The target is Alkyl hydroperoxide reductase/Thiol specific antioxidant/Mal allergen from Sphaerobacter.

Target sequence: MTTTDTKRHAIPGRGDQIDYFTATGSDGETIRTRDYYMRRNLALVFSHGPDCAACRDLLRGLARQYAAARAEDGQVIAVVAGEPAAAEALRHDLDLPFPVVADADLAVHARFGLVEDGAPLAAIFVTDRYGTIYDASVADATHQMMAPEEVPGWLEFVACEC

Starting nanobody, numbered sequentially along the chain: QVQLQESGGGLVQPGGSLRLSCAASGSLLESSVFGWYRQDPGKGRELVALINQKSKTKYAGSVKGRFTISRDNAKNTVYLEMSSLKPEDTAVYYCNAETRDPRNRFETFWGQGTQVTVSS

Predicted structure:
């Protein structure tokens, strides 16, 4: 009888290690989040489907902040709840400069506890280069969450000069 | 190994001020991220403030503009200056240190806590 495993699908928070994953990007390239271990601080961005207006605004904001995020040795990776073709159309429509994962079956969302009643939740996780979460922001019912303008400051905060 | 000891808690009236101190000892202190957390009975610890090795800071929204975290590396001490205190700031406050050992393992160290009570 397992004694403590019933809670492993909770949304991870500060101090937890991200669940590294490999997925196909919307452009067909392989995305391995483990490739950033010891290399880049990460902002992992989980979105609702590609037609969510608030998520599109969030992603546009992150595109505007991407140069600043990269200046802090950060990387942004978006996980979009949708089919590859829709996710790639979104990437092109918004001119997103960062990798986009299509999560049509919500498998990646689910690994991060971001499925509620069969529907995806939106969230941002900021990690250091070792995958330790320093901030986790989950959208509420009104889509309130970390603003994209805050992401570079968090990536600067977690940058280790060691 | 990092050891942390908080002090400075107490009873204060609403609108008052308090300064918490966290004396740190051990290895890797200059490269550590320090923080203050607080906890009500029966709840998880809530982040209050963080300060990294370059003295950059982050604050919980509920304390922004009222609390200031700082560090004095010469004394190996981390401070939390609390002003405009409210009854909802009542909690046990814990000092925290986060380090990576030479093998890149994330390690977390906690103090024993100090009680802050805001009441008339």

All structures and effects on binding described here are computed predictions, not measurements.

The first candidate makes R100Q, N104T and F106V in the binder's CDR3, and it is predicted to bind far more weakly than the starting design. Originally, binder Arg100 forms a salt bridge with target Asp128, lies against Tyr130 and hydrogen-bonds to Thr132. Binder Asn104 rests on and hydrogen-bonds to target Tyr130, while binder Phe106 covers target Thr132. The mutant cannot be placed reliably on the target, so its contacts are unknown. Glutamine lacks the charge for a salt bridge and valine has less reach than phenylalanine, and either loss could contribute. The starting sequence remains the working design.

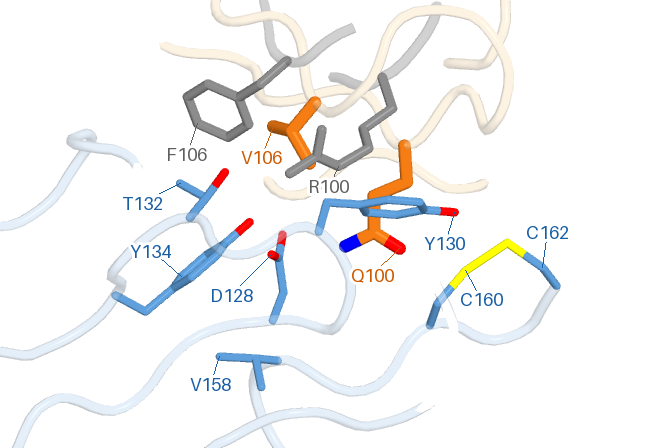
R100Q and F106V are shown near target Asp128, Tyr130 and Thr132, with old side chains in gray, new ones in orange and target residues in blue. In every panel, a dashed line is a polar contact in that particular model; some don't hold up in repeat predictions, and the text doesn't count them.

Pairing N52P in CDR2 with N104I in CDR3 decreases predicted affinity sharply. In the working design, binder Asn52 leans on target Phe157 and hydrogen-bonds to its backbone. No dependable pose emerges for the candidate, but neither new side chain can form a hydrogen bond, so the binder probably loses its polar links to both Phe157 and Tyr130. Proline may also distort CDR2.

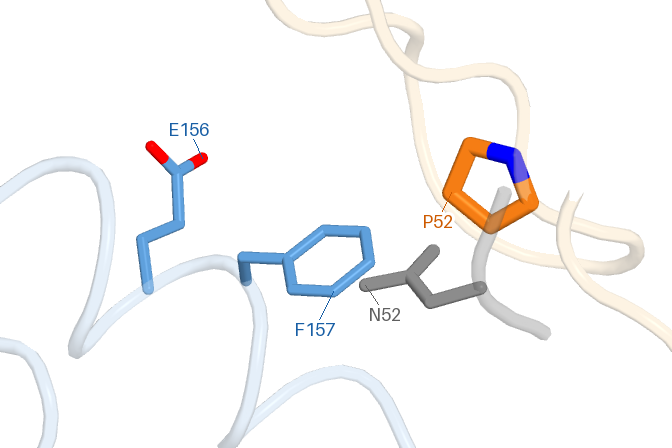
N52P is shown beside target Glu156 and Phe157.

With S31L, I51L and T57N, the predicted effect is strongly negative. Binder Ser31 in CDR1 has no steady partner on the target, and Ile51 and Thr57 in CDR2 only graze target Phe157. These contacts do not explain the result, and the candidate's own placement is uncertain. One possibility is that these residues help to hold the loops in shape.

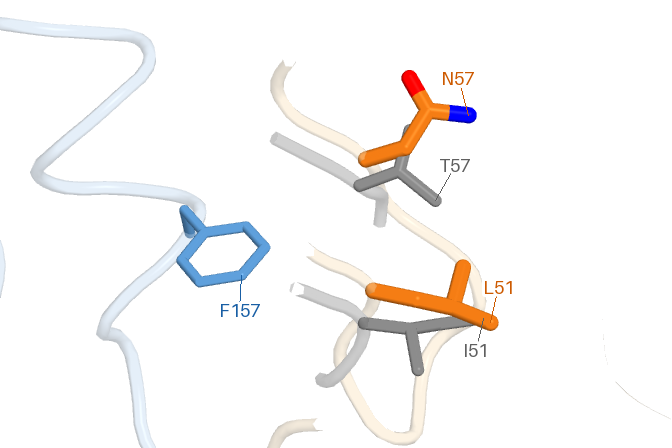
I51L and T57N are shown near target Phe157.

The candidate carrying L50V, E98P and R100K underperforms in silico by a wide margin. Binder Leu50 in CDR2 nestles among target Arg14, Trp154 and Phe157, while Glu98 and Arg100 in CDR3 form salt bridges with target Arg14 and Asp128, respectively. Without a trustworthy mutant pose, we can only reason from chemistry. Valine shortens the hydrophobic contact, and proline removes a negative charge while constraining the backbone. Lysine retains the positive charge at position 100, but its effect cannot be separated from the others.

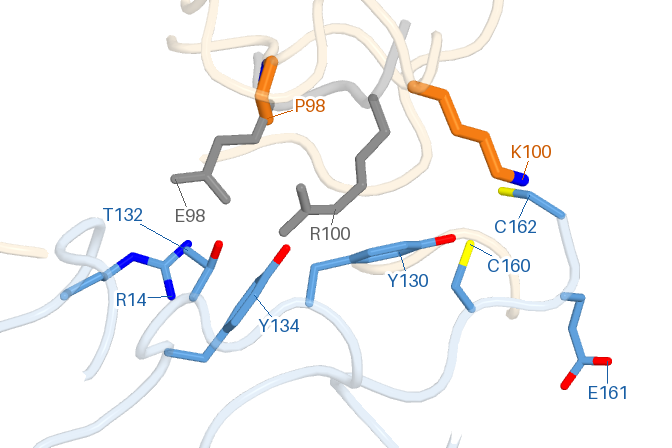
R100K and E98P are laid onto the working design's pose, near target Arg14, Tyr130 and Thr132.

Together, V33A, I51M and N52A are predicted to weaken binding greatly. All of the original side chains meet target Phe157: binder Val33 presses against it from CDR1, Ile51 brushes it, and Asn52 combines packing with the hydrogen bond to its backbone. The new contacts are unresolved, but the small alanines plausibly leave the aromatic ring poorly covered, and Ala52 cannot supply a side-chain hydrogen bond.

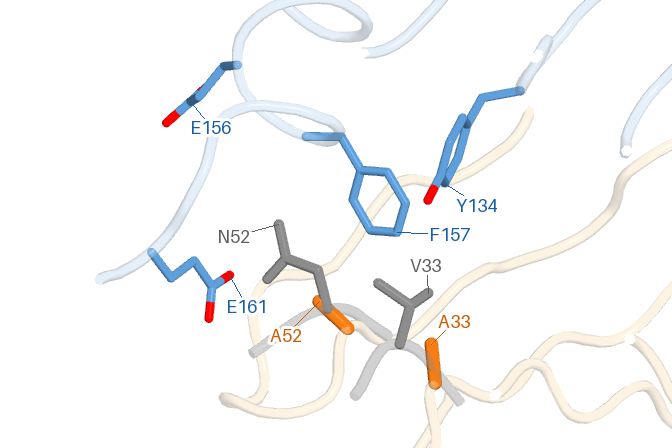
N52A and V33A are shown with target Tyr134, Glu156 and Phe157.

Next come L50D, K58F and F106K, and predicted affinity falls steeply. In the working design, binder Leu50 and its CDR2 neighbor Lys58 lie against target Trp154 and Phe157, and binder Phe106 lies against target Thr132. The candidate has no well-defined binding mode. Positions 50 and 106 both trade a nonpolar side chain for a charged one, and stripping water from those charges may cost more than they return, even with target Arg14 near position 50.

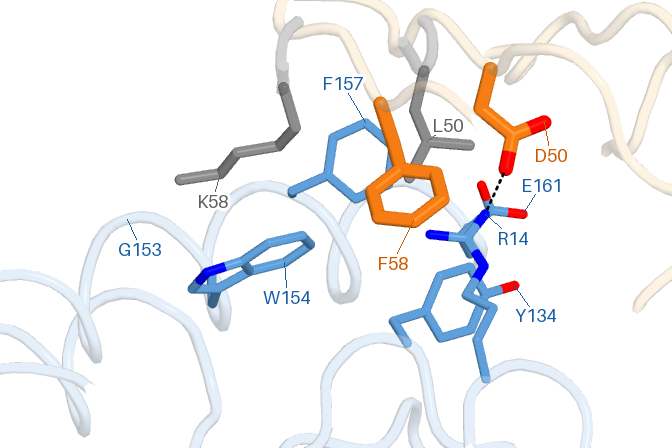
K58F and L50D are shown with target Arg14, Trp154 and Phe157.

The candidate with N104H and F106L is predicted to bind more tightly. Binder His104 still rests on target Tyr130, although it loses the hydrogen bond that asparagine makes there. Leu106 exchanges the phenylalanine's packing on target Thr132 for light contact with Gly15, Thr132 and Tyr134. A histidine ring may suit the tyrosine surface, but the contacts offer no clear account of the gain. They do suggest that the hydrogen bond to Tyr130 is dispensable. Both mutations enter the working design.

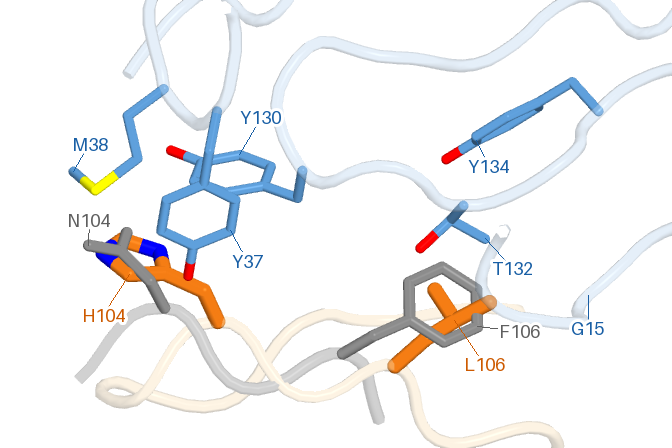
N104H and F106L are shown with target Gly15, Tyr130, Thr132 and Tyr134.

On this new background, N52D and K54R have a large negative predicted effect. Binder Lys54 in CDR2 has no persistent target contact, whereas Asn52 hydrogen-bonds to the backbone of target Phe157. Aspartate has nearly the shape of asparagine, but it lacks the amide donor and would bring a negative charge near target Glu156. This explanation is tentative, since the candidate cannot be positioned with confidence and K54R may share responsibility. Neither mutation is kept.

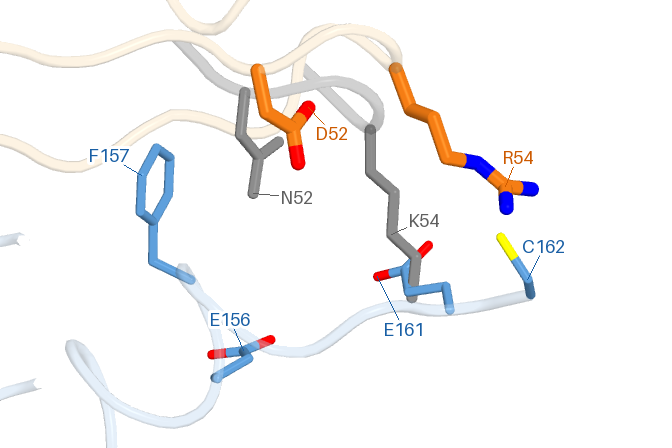
N52D and K54R are shown near target Glu156, Phe157 and Glu161.

Introducing V33Y, T57S and K58L gives a candidate predicted to bind much more weakly. Binder Val33 and Lys58 both sit against target Phe157, with Lys58 also reaching Trp154, while Thr57 makes only glancing contact. There is no reliable picture of the mutant complex. Tyrosine may be too bulky for the space that valine fills, though the other mutations cannot be ruled out.

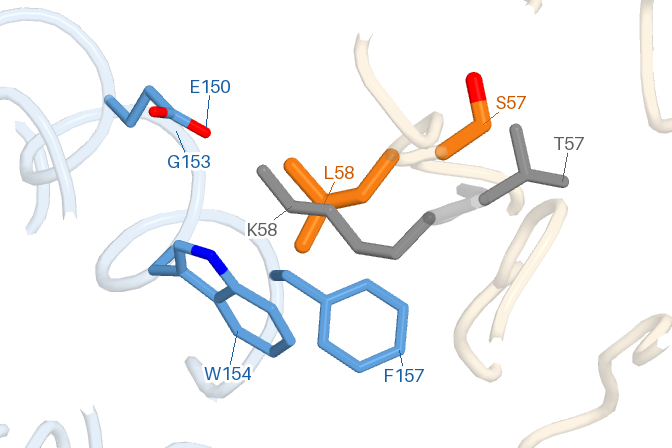
K58L and T57S are shown with target Gly153, Trp154 and Phe157.

Predicted affinity also decreases greatly with L50I and N52F. These mutations alter binder Leu50, beside target Arg14, Trp154 and Phe157, and binder Asn52, beside Phe157. The resulting pose is too uncertain to read. Isoleucine branches closer to the backbone than leucine, and phenylalanine adds bulk while giving up a hydrogen bond. The likely lesson is that this patch needs a particular shape as well as hydrophobicity.

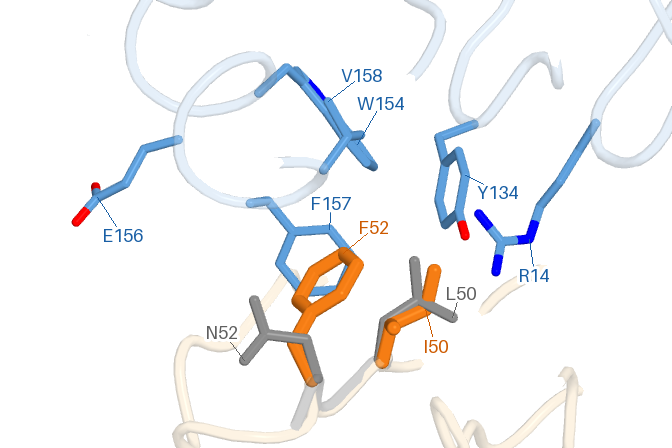
N52F and L50I are laid onto the working design's pose, with target Arg14, Trp154 and Phe157.

The candidate combining K58I and R100K outperforms the working design in silico. Binder Ile58 covers target Trp154 and Phe157 just as lysine does, and a fully nonpolar side chain may suit those rings better. Binder Lys100 preserves the salt bridge with target Asp128 but gives up arginine's contacts with Tyr130 and Thr132. Elsewhere, binder Leu47 now meets target Trp154, and backbone hydrogen bonds link binder Arg103 to target Gln17 and binder His104 to target Thr132. Neither mutation can be credited alone, and both are carried forward. Because R100K is tolerated here, its earlier partners L50V and E98P become the likelier causes of that candidate's decline.

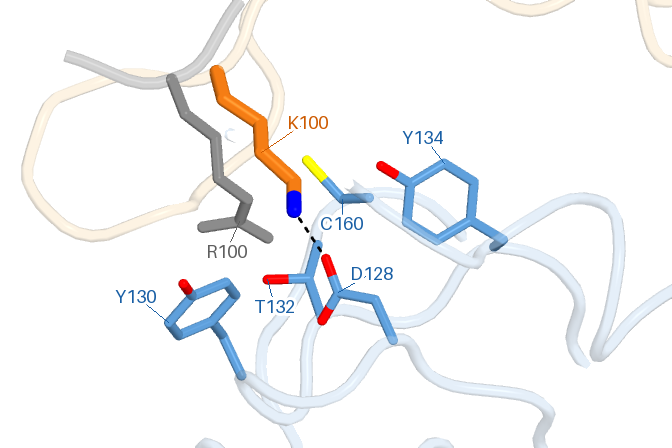
R100K is shown with target Asp128, Tyr130 and Thr132.

Adding E30S, D101N and R103G increases predicted affinity. Binder positions 30 in CDR1 and 101 in CDR3 have no steady target contact before or after. Gly103 loses the backbone hydrogen bond to target Gln17 and now only skims it, and binder Arg105 also stops packing there. In exchange, binder Lys100 settles against target Thr132, and binder His104 gains packing and a hydrogen bond with the target's Tyr37. Glycine's flexibility may let CDR3 reseat itself, although no candidate tests it alone. All three mutations join the working design.

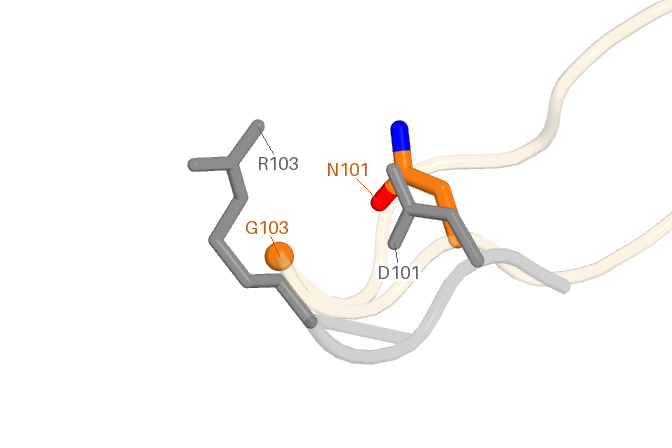
R103G and D101N are shown, with no target residue close enough to be drawn.

The mutations K100L and R105H are predicted to weaken binding severely. In the working design, binder Lys100 and Arg105 form salt bridges with target Asp128 and Asp16, respectively. Leu100 retains only a faint contact with target Thr132, and His105 finds no lasting partner. Binder His104 also loses its packing on target Tyr37, and Leu106 its main-chain hydrogen bond with target Gly15. The positive charges therefore appear to anchor the loop so that neighboring residues can engage. The working design keeps Lys100 and Arg105.

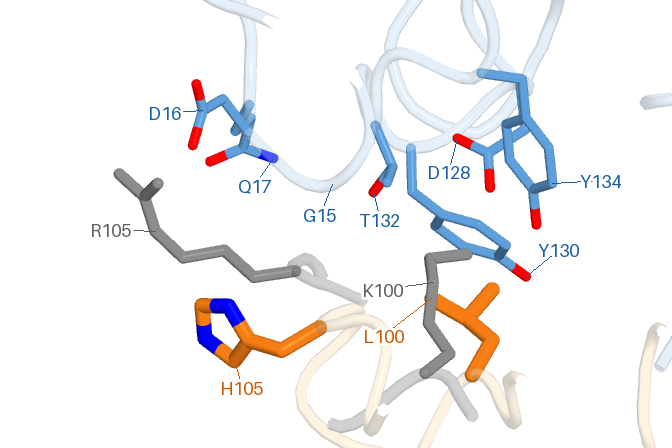
K100L and R105H are shown with target Asp16, Asp128 and Thr132.

With I58M and R105F, the candidate greatly underperforms in silico. Binder Met58 maintains isoleucine's contacts with target Trp154 and Phe157 and also reaches Gly153. Phe105, however, gives up the salt bridge to target Asp16 and merely brushes Gln17. Binder Lys100 no longer lies against target Thr132, and Leu106 loses both its hydrogen bond to target Gly15 and its packing on Tyr134. Since the Gly15 bond disappears in both candidates that replace Arg105, losing that arginine is the more probable cause.

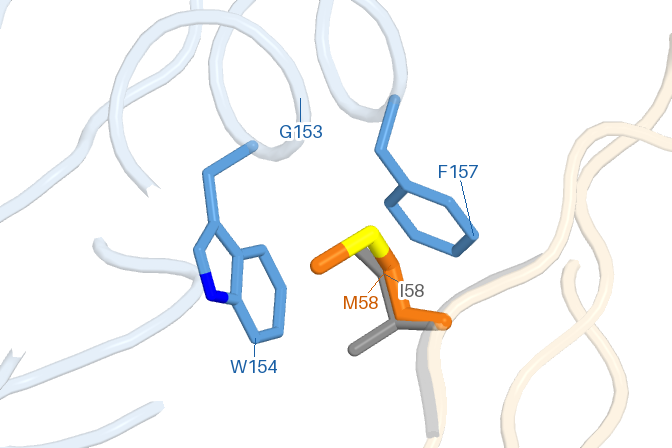
I58M is shown with target Gly153, Trp154 and Phe157.

For L50D with I58V, the predicted effect is large and negative. Binder Leu50 and Ile58 jointly cover target Trp154 and Phe157, and the mutant yields no credible pose. Aspartate would put a charge against these rings, while valine would offer them less surface. Both candidates containing L50D fare poorly, which fits a need for a nonpolar residue at position 50, although the mutation never appears alone.

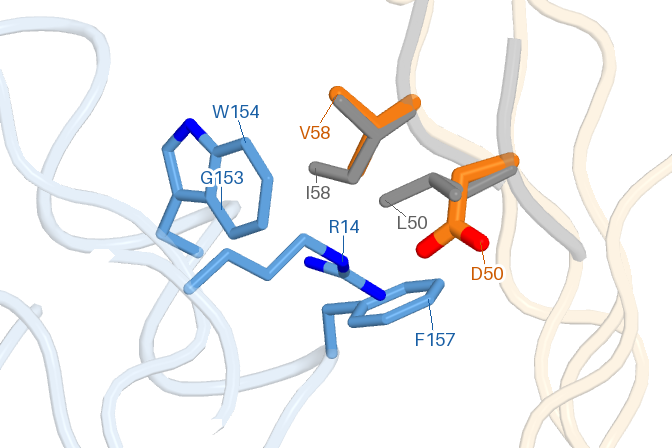
L50D and I58V are laid onto the working design's pose, with target Arg14, Trp154 and Phe157.

The best design overall carries E30S, K58I, R100K, D101N, R103G, N104H and F106L. It is predicted to bind far more tightly than the starting nanobody, and its interface is modelled with confidence.

Final sequence: QVQLQESGGGLVQPGGSLRLSCAASGSLLSSSVFGWYRQDPGKGRELVALINQKSKTIYAGSVKGRFTISRDNAKNTVYLEMSSLKPEDTAVYYCNAETKNPGHRLETFWGQGTQVTVSS

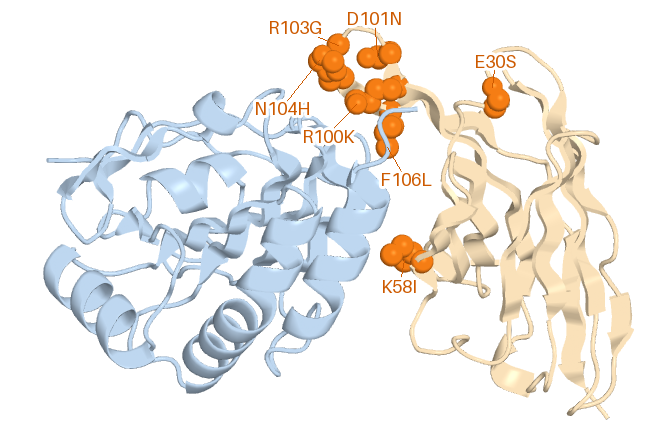
The whole final complex is shown with the target in pale blue, the binder in pale orange and the side chains that differ from the start as orange spheres.

Against this target, the predictions favor a closely fitted nonpolar surface over target Trp154 and Phe157, supplied by medium-sized aliphatic side chains at binder Val33, Leu50 and Ile58. Beside them they favor Asn52, a compact amide that hydrogen-bonds to the Phe157 backbone. Polar partners border this patch: binder Glu98 and the binder's framework Tyr37 engage target Arg14, and binder Lys56 pairs with target Glu156. Binder Gln53 and Lys54 add packing on target Cys160.

In CDR3, the predictions favor positive side chains at positions 100 and 105, facing target Asp128 and Asp16. They also favor a polar ring, His104, against target Tyr37 and Tyr130, and a nonpolar Leu106 against target Gly15, Thr132 and Tyr134, perhaps helped by a flexible Gly103.

The predictions disfavor candidates that put a charge at binder position 50, replace Asn52, markedly shrink or enlarge Val33, introduce proline at contact positions or remove the CDR3 salt bridges. Because every candidate combines mutations, each of these single-position preferences remains an inference.